# A nanobody against an actinomycete antibiotic biosynthesis monooxygenase

The surface this nanobody covers on the antibiotic biosynthesis monooxygenase from Actinomycetes combines strands and helices, rich in aromatic and aliphatic side chains, with a long neighboring loop. The binder meets it mainly through CDR3, with help from CDR1, CDR2 and the framework. All structures and binding outcomes here are computed predictions, not measurements.

Target sequence: MFVSINHLGVPDGRENEISSRFDQVKGHLEKAGGFLRFRLLRPQSEGAKWLVYTEWETAADYDSWKNSPLFGRMHPHHGSPHDAPISASAEVVTYDVVTDCAP

Starting nanobody: QVQLVETGGGSVQAGDSLTLSCAASERISSFTAVGWYRQVPGKEREPVAALVIKNGATNYADSVEGRFTISRDNAKNTMYLRMSSLKPEDTAVYYCAAISNRFFPLFYAYWGQGTQVTVSS

Co-folded model of the target and the binder:
């Protein structure tokens, strides 16, 4: 089991926009081979990063999604060429799951 | 912050060749994919060609396969669309695009401003 967590700096006032943007990717993720779970985590502490958690059966499944051909995913409708990312920072860190427990 | 600038558009005759260039403000190797789209007035923007950075795989629209070639030059930080055997139906505004996975699992597209290609019969 393989985990990727992207640590996002989200500017004040952009919280609803970050939630909306990630809602758009859920349908594609649910169809991805080896995809297990997505969570968007809002920090409880002031100044902390938002976390974009994804869980995969294998690192290879994660790599396949990360590097997948996007030709068919690029819609004829798109935002402004100058649209900025929803955050000022992004840092992806990956993990192997050492132990887990579920009800 | 990523800027893409298309050049090389213009007016040509049917059967001519033309090469479009797209200069990027960041290294081409930092993107997941790069590509070209085109738009005819009154129609939706359509894909023309794409190049996956990691493995070099290319895809072309059926209408341009065998006539158009997407390529890149990492040293010049530029991607290209070589268009040969041009037809009047290739007349459009051509846009370059770059796809980043920096905000994984979101894929974020950066677009150029477009360059006009006009092919006269």
């Amino acid at each position: 089991m393989f985990v990727s967590i992207n640590h996002l700096g989200v500017p004040d006032g952009r919280e609803n926009e970050i939630s909306s943007r990630f809602d758009q990717v859920k349908g594609h993720l649910e169809k991805a081979g080896g995809f297990l779970r997505f969570r968007l985590l809002r920090p409880q502490s002031e100044g902390a990063k938002w976390l974009v958690y994804t869980e995969w059966e294998t690192a290879a499944d994660y790599d396949s999604w990360k590097n997948s051909p996007l030709f068919g995913r690029m819609h004829p409708h798109h935002g402004s060429p100058h649209d900025a990312p929803i955050s000022a920072s992004a840092e992806v860190v990956t993990y192997d799951v050492v132990t887990d427990c579920a009800p | 912050q990523v800027q893409l600038v298309e050049t090389g558009g213009g007016s040509v005759q049917a059967g001519d060749s033309l090469t479009l260039s797209c200069a990027a403000s960041e290294r081409i190797s930092s993107f997941t994919a790069v590509g070209w789209y085109r738009q005819v007035p009154g129609k939706e923007r359509e894909p023309v060609a794409a190049l996956v950075i990691k493995n070099g795989a290319t895809n072309y629209a059926d209408s341009v396969e065998g006539r158009f070639t997407i390529s890149r030059d990492n040293a010049k930080n530029t991607m290209y669309l070589r268009m040969s055997s041009l037809k009047p139906e290739d007349t459009a505004v051509y846009y370059c695009a770059a796809i980043s996975n920096r905000f994984f699992p979101l894929f974020y597209a950066y677009w150029g401003q477009g360059t006009q290609v006009t092919v006269s019969s």

Numbering is sequential along each chain and follows no antibody scheme. Each candidate adds mutations to the working design, the best binder so far, and is compared with it.

## 1. K54Y, N59R, Y108T

The binder is changed by K54Y, N59R and Y108T, with no net effect on predicted binding. In CDR2, the new side chains touch target N67 and F71 as the old ones did. In CDR3, threonine gives up the tyrosine's contacts with target A84 and P85, while binder P105 gains a backbone hydrogen bond to target W65. Gains and losses may cancel, and the starting design stays.

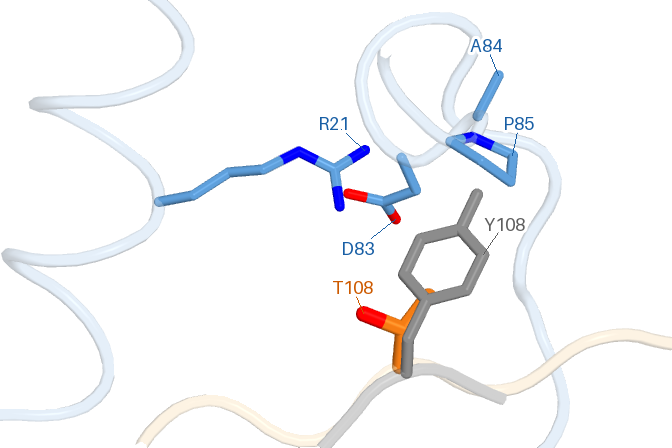
Y108T near target R21, A84 and P85, with the old side chain gray, the new one orange and target residues blue. In every panel, a dashed line is a polar contact in that particular model; the text counts only contacts that most of the models share.

## 2. A97P, F104L, Y108R

It seems that A97P, F104L and Y108R together are unfavorable to predicted binding. No reliable pose emerges, and the set is dropped. Binder F104 rests among target W56, Y62, W65 and K66, a largely aromatic pocket that leucine may fill poorly. Proline could also distort the base of CDR3.

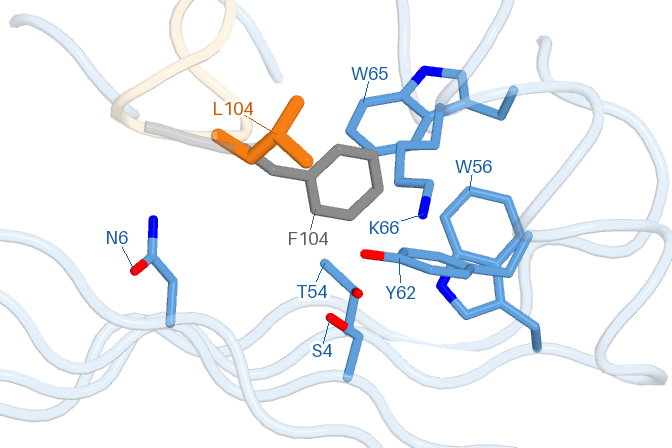
F104L among target W56, Y62, W65 and K66.

## 3. A97S, N101T, F107H

For the binder carrying A97S, N101T and F107H, predicted association is strongly favored over the working design. Phenylalanine 107 only packed against target W65, K66 and L70. Histidine keeps the W65 contact and hydrogen bonds to the backbone of W65 and K66, which suggests that a polar ring suits this site. Binder T101 packs against K66, which asparagine only grazed, while S97 makes no lasting contact. All three mutations enter the working design.

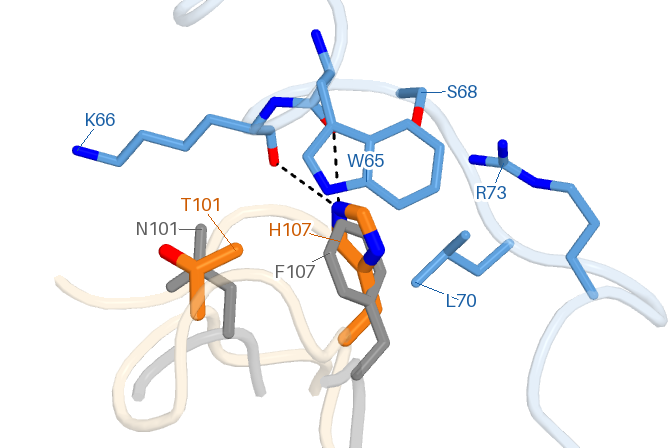
F107H and N101T beside target W65, K66 and L70.

## 4. T32L, F103N, P105G

Looking at T32L, F103N and P105G, the predicted verdict is strongly unfavorable, and the set is discarded with its pose unresolved. Binder P105 sits against target F22, L29, F38, T54 and W65. Glycine would vacate this hydrophobic hollow and loosen CDR3. Binder F103's packing on target I86, A88 and A90 is also at stake, whereas T32 in CDR1 makes only glancing contact.

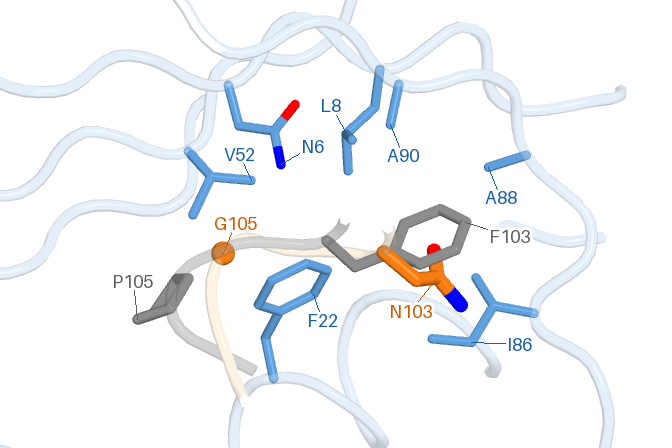
F103N and P105G, laid onto the earlier pose, near target F22, V52, I86 and A90.

## 5. I99L, L106G, H107F

Judged against the working design, I99L, L106G and H107F confer greatly diminished predicted binding. The variant has no dependable pose and is set aside. Glycine cannot cover target R21, F22 and V25 as binder L106 does, and phenylalanine lacks histidine's hydrogen-bonding ring. Either loss seems more important than the change at the barely engaged binder I99.

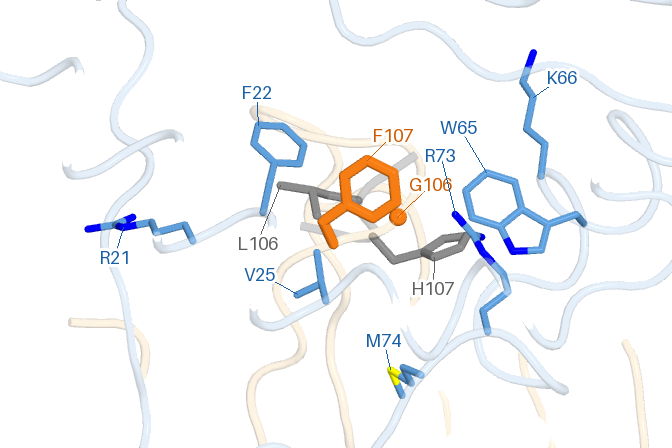
H107F and L106G near target R21, F22, V25, W65 and K66.

## 6. R102Y, F104N, P105L

What R102Y, F104N and P105L do in the model is sharply reduce binding, so none is kept. Without a credible pose, the cause must be inferred. Binder R102 and F104 both make backbone hydrogen bonds to target N6, and replacing the adjacent proline may unsettle that geometry. Asparagine also offers little to the aromatic pocket.

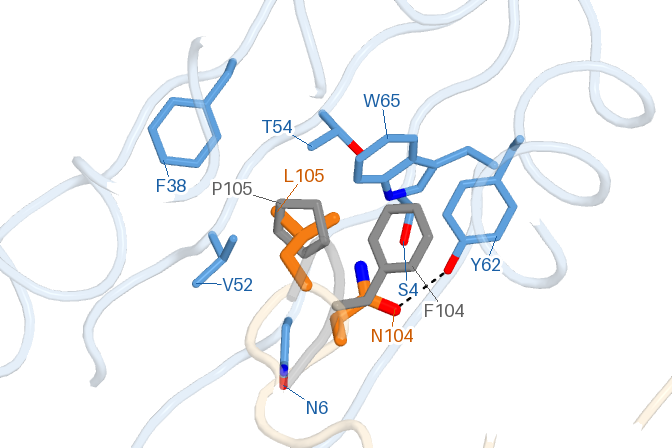
F104N and P105L near target N6, F38, Y62 and W65.

## 7. T101E, F104Y, Y108M

The binder is changed by T101E, F104Y and Y108M, and a large predicted impairment follows. No convincing pose forms, and the working design stands. Tyrosine preserves the ring at 104, but its hydroxyl may crowd the pocket. The other mutations disturb packing on target K66 and contacts with target A84, P85 and I86, so the cause remains open.

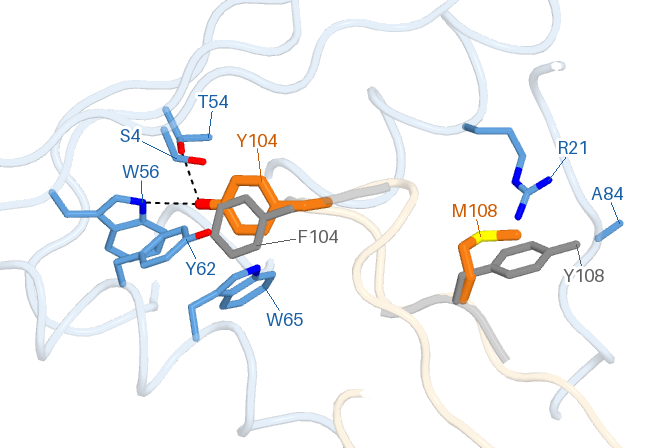
F104Y and Y108M near target W56, Y62, W65 and A84.

## 8. A33S, N59I, Y108D

It seems that A33S, N59I and Y108D together are favorable to predicted binding, and they join the working design. In CDR2, isoleucine 59 adds target L70 to the existing F71 contact, a plausible match of nonpolar surfaces. Serine 33 in CDR1 just brushes L70. Aspartate 108 surrenders the tyrosine's contacts with target A84, P85 and I86 and only skims H78, so those contacts appear dispensable.

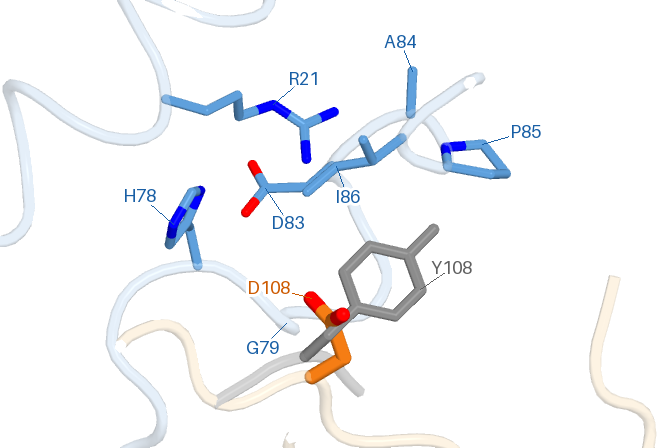
Y108D near target R21, H78, A84, P85 and I86.

## 9. I59N, F103R, H107F

For the binder carrying I59N, F103R and H107F, predicted association is strongly disfavored, with no settled pose. Two mutations undo earlier changes, threatening the packing on target L70 and the hydrogen bonds to target W65 and K66. The third brings a long, charged side chain to where binder F103 meets target L8, I86, A88 and A90. None is retained.

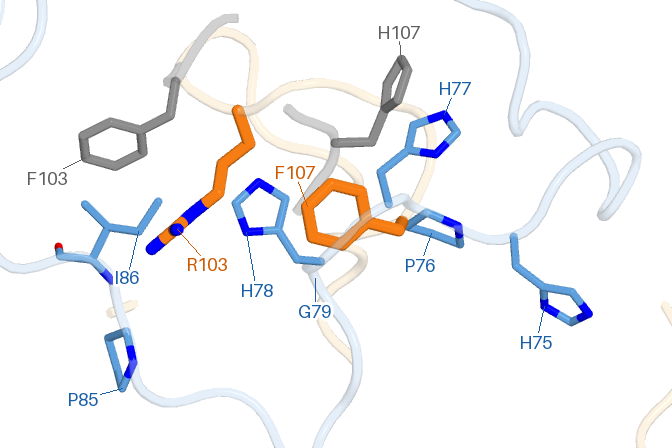
H107F and F103R, laid onto the earlier pose, near target H77, H78, P85 and I86.

## 10. F103N, A109I

Looking at F103N and A109I, the predicted verdict is favorable, and both enter the working design. Asparagine 103 trades nonpolar packing for a hydrogen bond to target S87. Isoleucine 109 leaves the alanine's partner, target P76, to pack against L70 and pair its backbone with that of G79. The credit cannot be divided, but F103N is evidently tolerable here, which points toward its companions, especially P105G, in candidate 4.

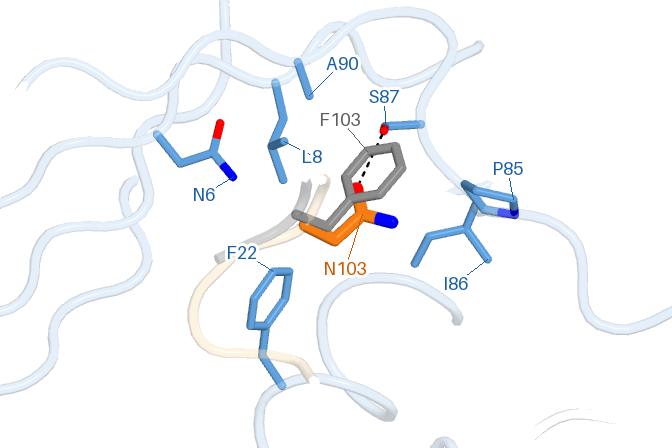
F103N near target L8, I86, S87 and A90.

## 11. I99V, R102K, P105G

Judged against the working design, I99V, R102K and P105G confer much weaker predicted binding. The pose is uncertain and the set is rejected. Binder R102 now hydrogen bonds to target S87 and lies against S89 and A90, an arrangement lysine may not reproduce. Valine shortens the reach toward target P69 and L70, and glycine again removes the proline ring.

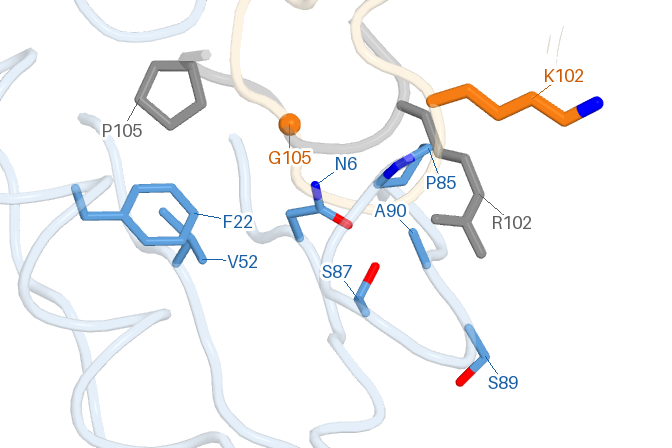
P105G and R102K, laid onto the earlier pose, near target F22, V52, S87 and A90.

## 12. T32V, I99K, N103S

What T32V, I99K and N103S do is greatly reduce predicted binding, and they go no further. Serine 103 loses the hydrogen bond to target S87, and valine 32 shifts from target K66 to N67. Lysine 99 bonds to the backbone of target S68 but lets go of P69, as do binder S33 and V52. Framework Y37 also loses its bond to target G72, suggesting a poorer fit along this loop.

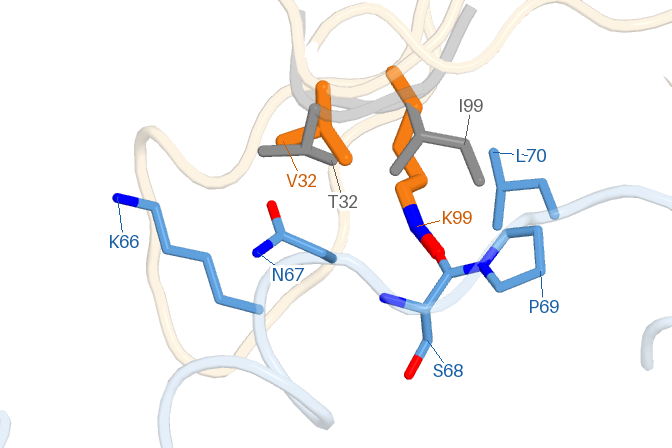
I99K and T32V beside target K66, N67, S68, P69 and L70.

## 13. F104Q, D108K

The binder is changed by F104Q and D108K, which brings a severe predicted impairment and no trustworthy pose. In the working design, D108 now forms a salt bridge with target R21, so lysine would set like charges together. Glutamine meanwhile takes the ring out of the aromatic pocket. Both are left behind.

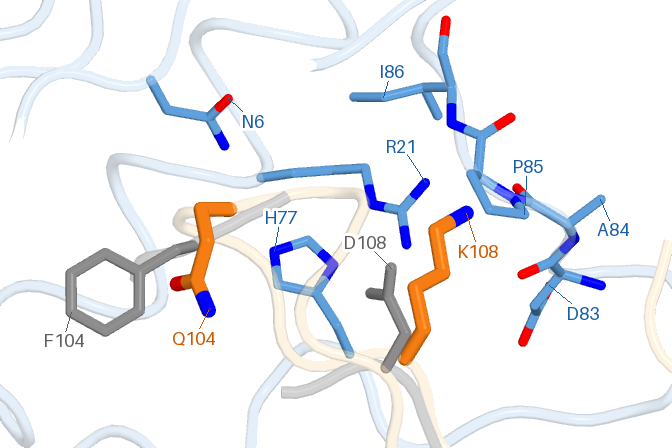
F104Q and D108K, laid onto the earlier pose, near target N6, R21 and D83.

## 14. K54Q, T101N, I109A

It seems that K54Q, T101N and I109A together are highly unfavorable to predicted binding, so the working design holds. Glutamine 54 forfeits a salt bridge with target D63. Alanine 109 keeps the backbone bond to target G79 but loses L70, and other binder contacts with P69 and G72 lapse. A new hydrogen bond from binder N101 to the target K66 backbone apparently cannot compensate.

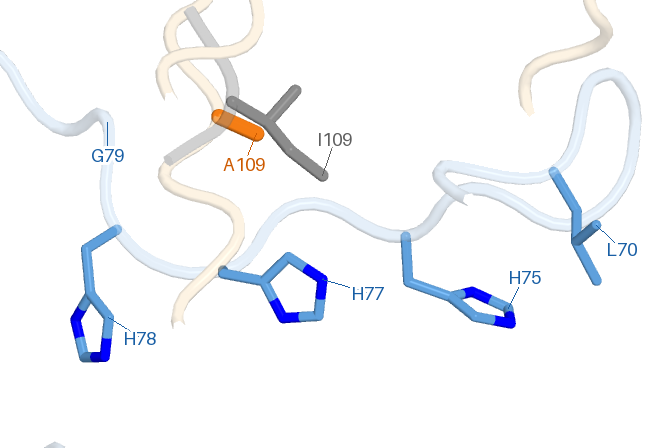
I109A near target L70, H78 and G79.

## 15. T101S, L106F, H107N

For the binder carrying T101S, L106F and H107N, predicted association is heavily disfavored, and no clear pose results. Phenylalanine may be too bulky against target R21, F22 and V25. Asparagine can hydrogen bond but has no ring to lay on target W65, and serine offers target K66 less surface than threonine. The set is dropped.

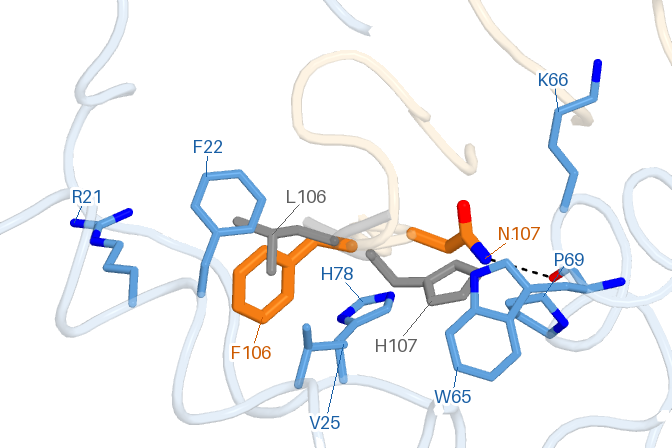
H107N and L106F near target R21, F22, V25 and W65.

## 16. I59N, N103H, H107F

Looking at I59N, N103H and H107F, the predicted verdict is decidedly unfavorable, and none is adopted. Histidine 103 keeps the bond to target S87 and adds packing. However, phenylalanine 107 packs without bonding to the target W65 backbone, asparagine 59 releases target P69, and framework contacts with target G72 disappear. Extra packing seems a poor substitute for these interactions.

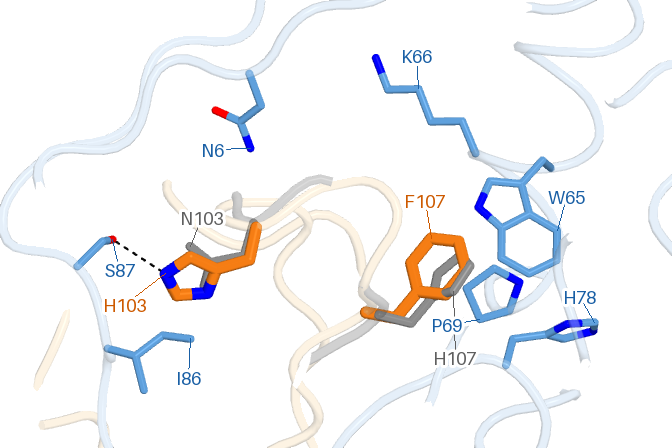
H107F and N103H near target W65, K66, I86 and S87.

## 17. R102K, L106F, H107F

Judged against the working design, R102K, L106F and H107F confer far poorer predicted binding, without a well-defined pose. The mutations look conservative, yet they risk the hydrogen bonds to target S87 and W65 and the fit against target F22. Each has appeared only in losing combinations, so none can be singled out, and none is kept.

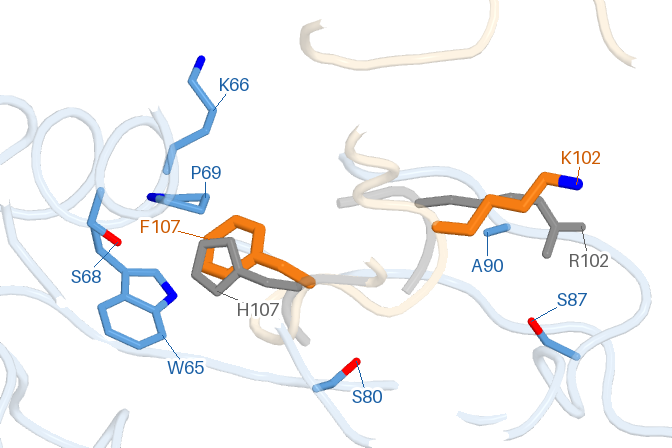
R102K and H107F near target W65, K66, S87 and A90.

## 18. V52A, H107W, I109F

What V52A, H107W and I109F do is markedly reduce predicted binding, leaving the working design in place. Tryptophan preserves the hydrogen bond to target W65, so that bond alone is not enough. Both larger rings move from target L70 to P69, while binder residues 33, 52 and 59 lose P69. The added bulk may displace the loop from its CDR1 and CDR2 partners.

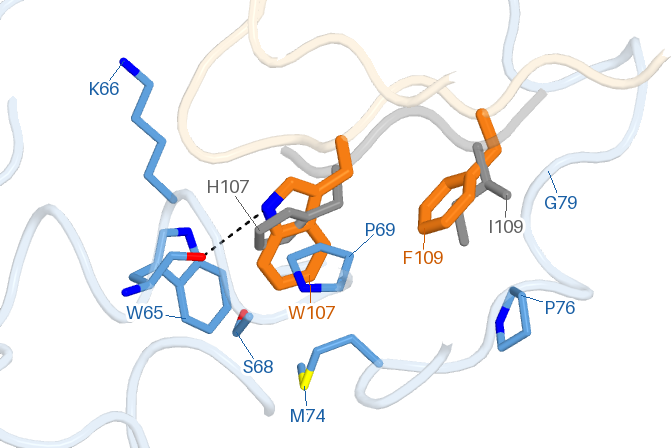
H107W and I109F near target W65, P69 and G79.

## What this target wants from a binder

The best design is candidate 10, which carries A33S, N59I, A97S, N101T, F103N, F107H, Y108D and A109I. Its interface is modelled with confidence, and it is predicted to bind far better than the start.

Final nanobody: QVQLVETGGGSVQAGDSLTLSCAASERISSFTSVGWYRQVPGKEREPVAALVIKNGATIYADSVEGRFTISRDNAKNTMYLRMSSLKPEDTAVYYCSAISTRNFPLHDIYWGQGTQVTVSS

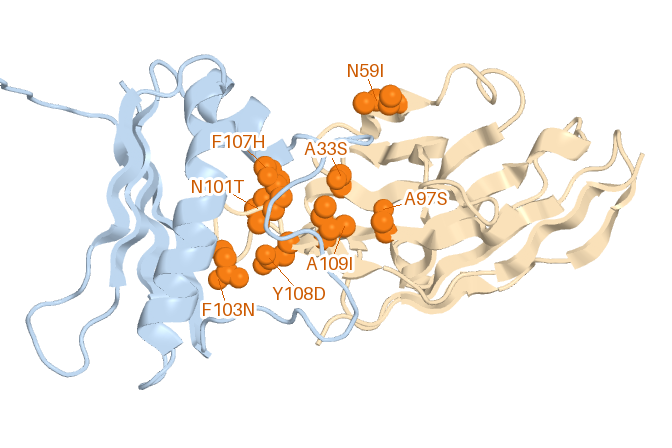
The final complex, with the target pale blue, the binder pale orange and side chains that differ from the start as orange spheres.

The predictions favor a hydrophobic CDR3 core: F104 among target W56, Y62 and W65, P105 against target F22, L29 and F38, and L106 over target R21, F22 and V25. Around it they favor specific polar partners, with binder R102 and N103 bonding to target S87 and H107 to the target W65 backbone. Binder D108 and K54 complement the charges of target R21 and D63. The target loop from P69 to F71 appears to suit aliphatic side chains, namely binder V52, I59, I99 and I109.

The predictions discourage replacing residues 104 to 106, exchanging H107, reversing the charge at 108 and disturbing the contacts around target P69. Because mutations always come in groups, these preferences are inferred from recurring patterns and are not isolated effects.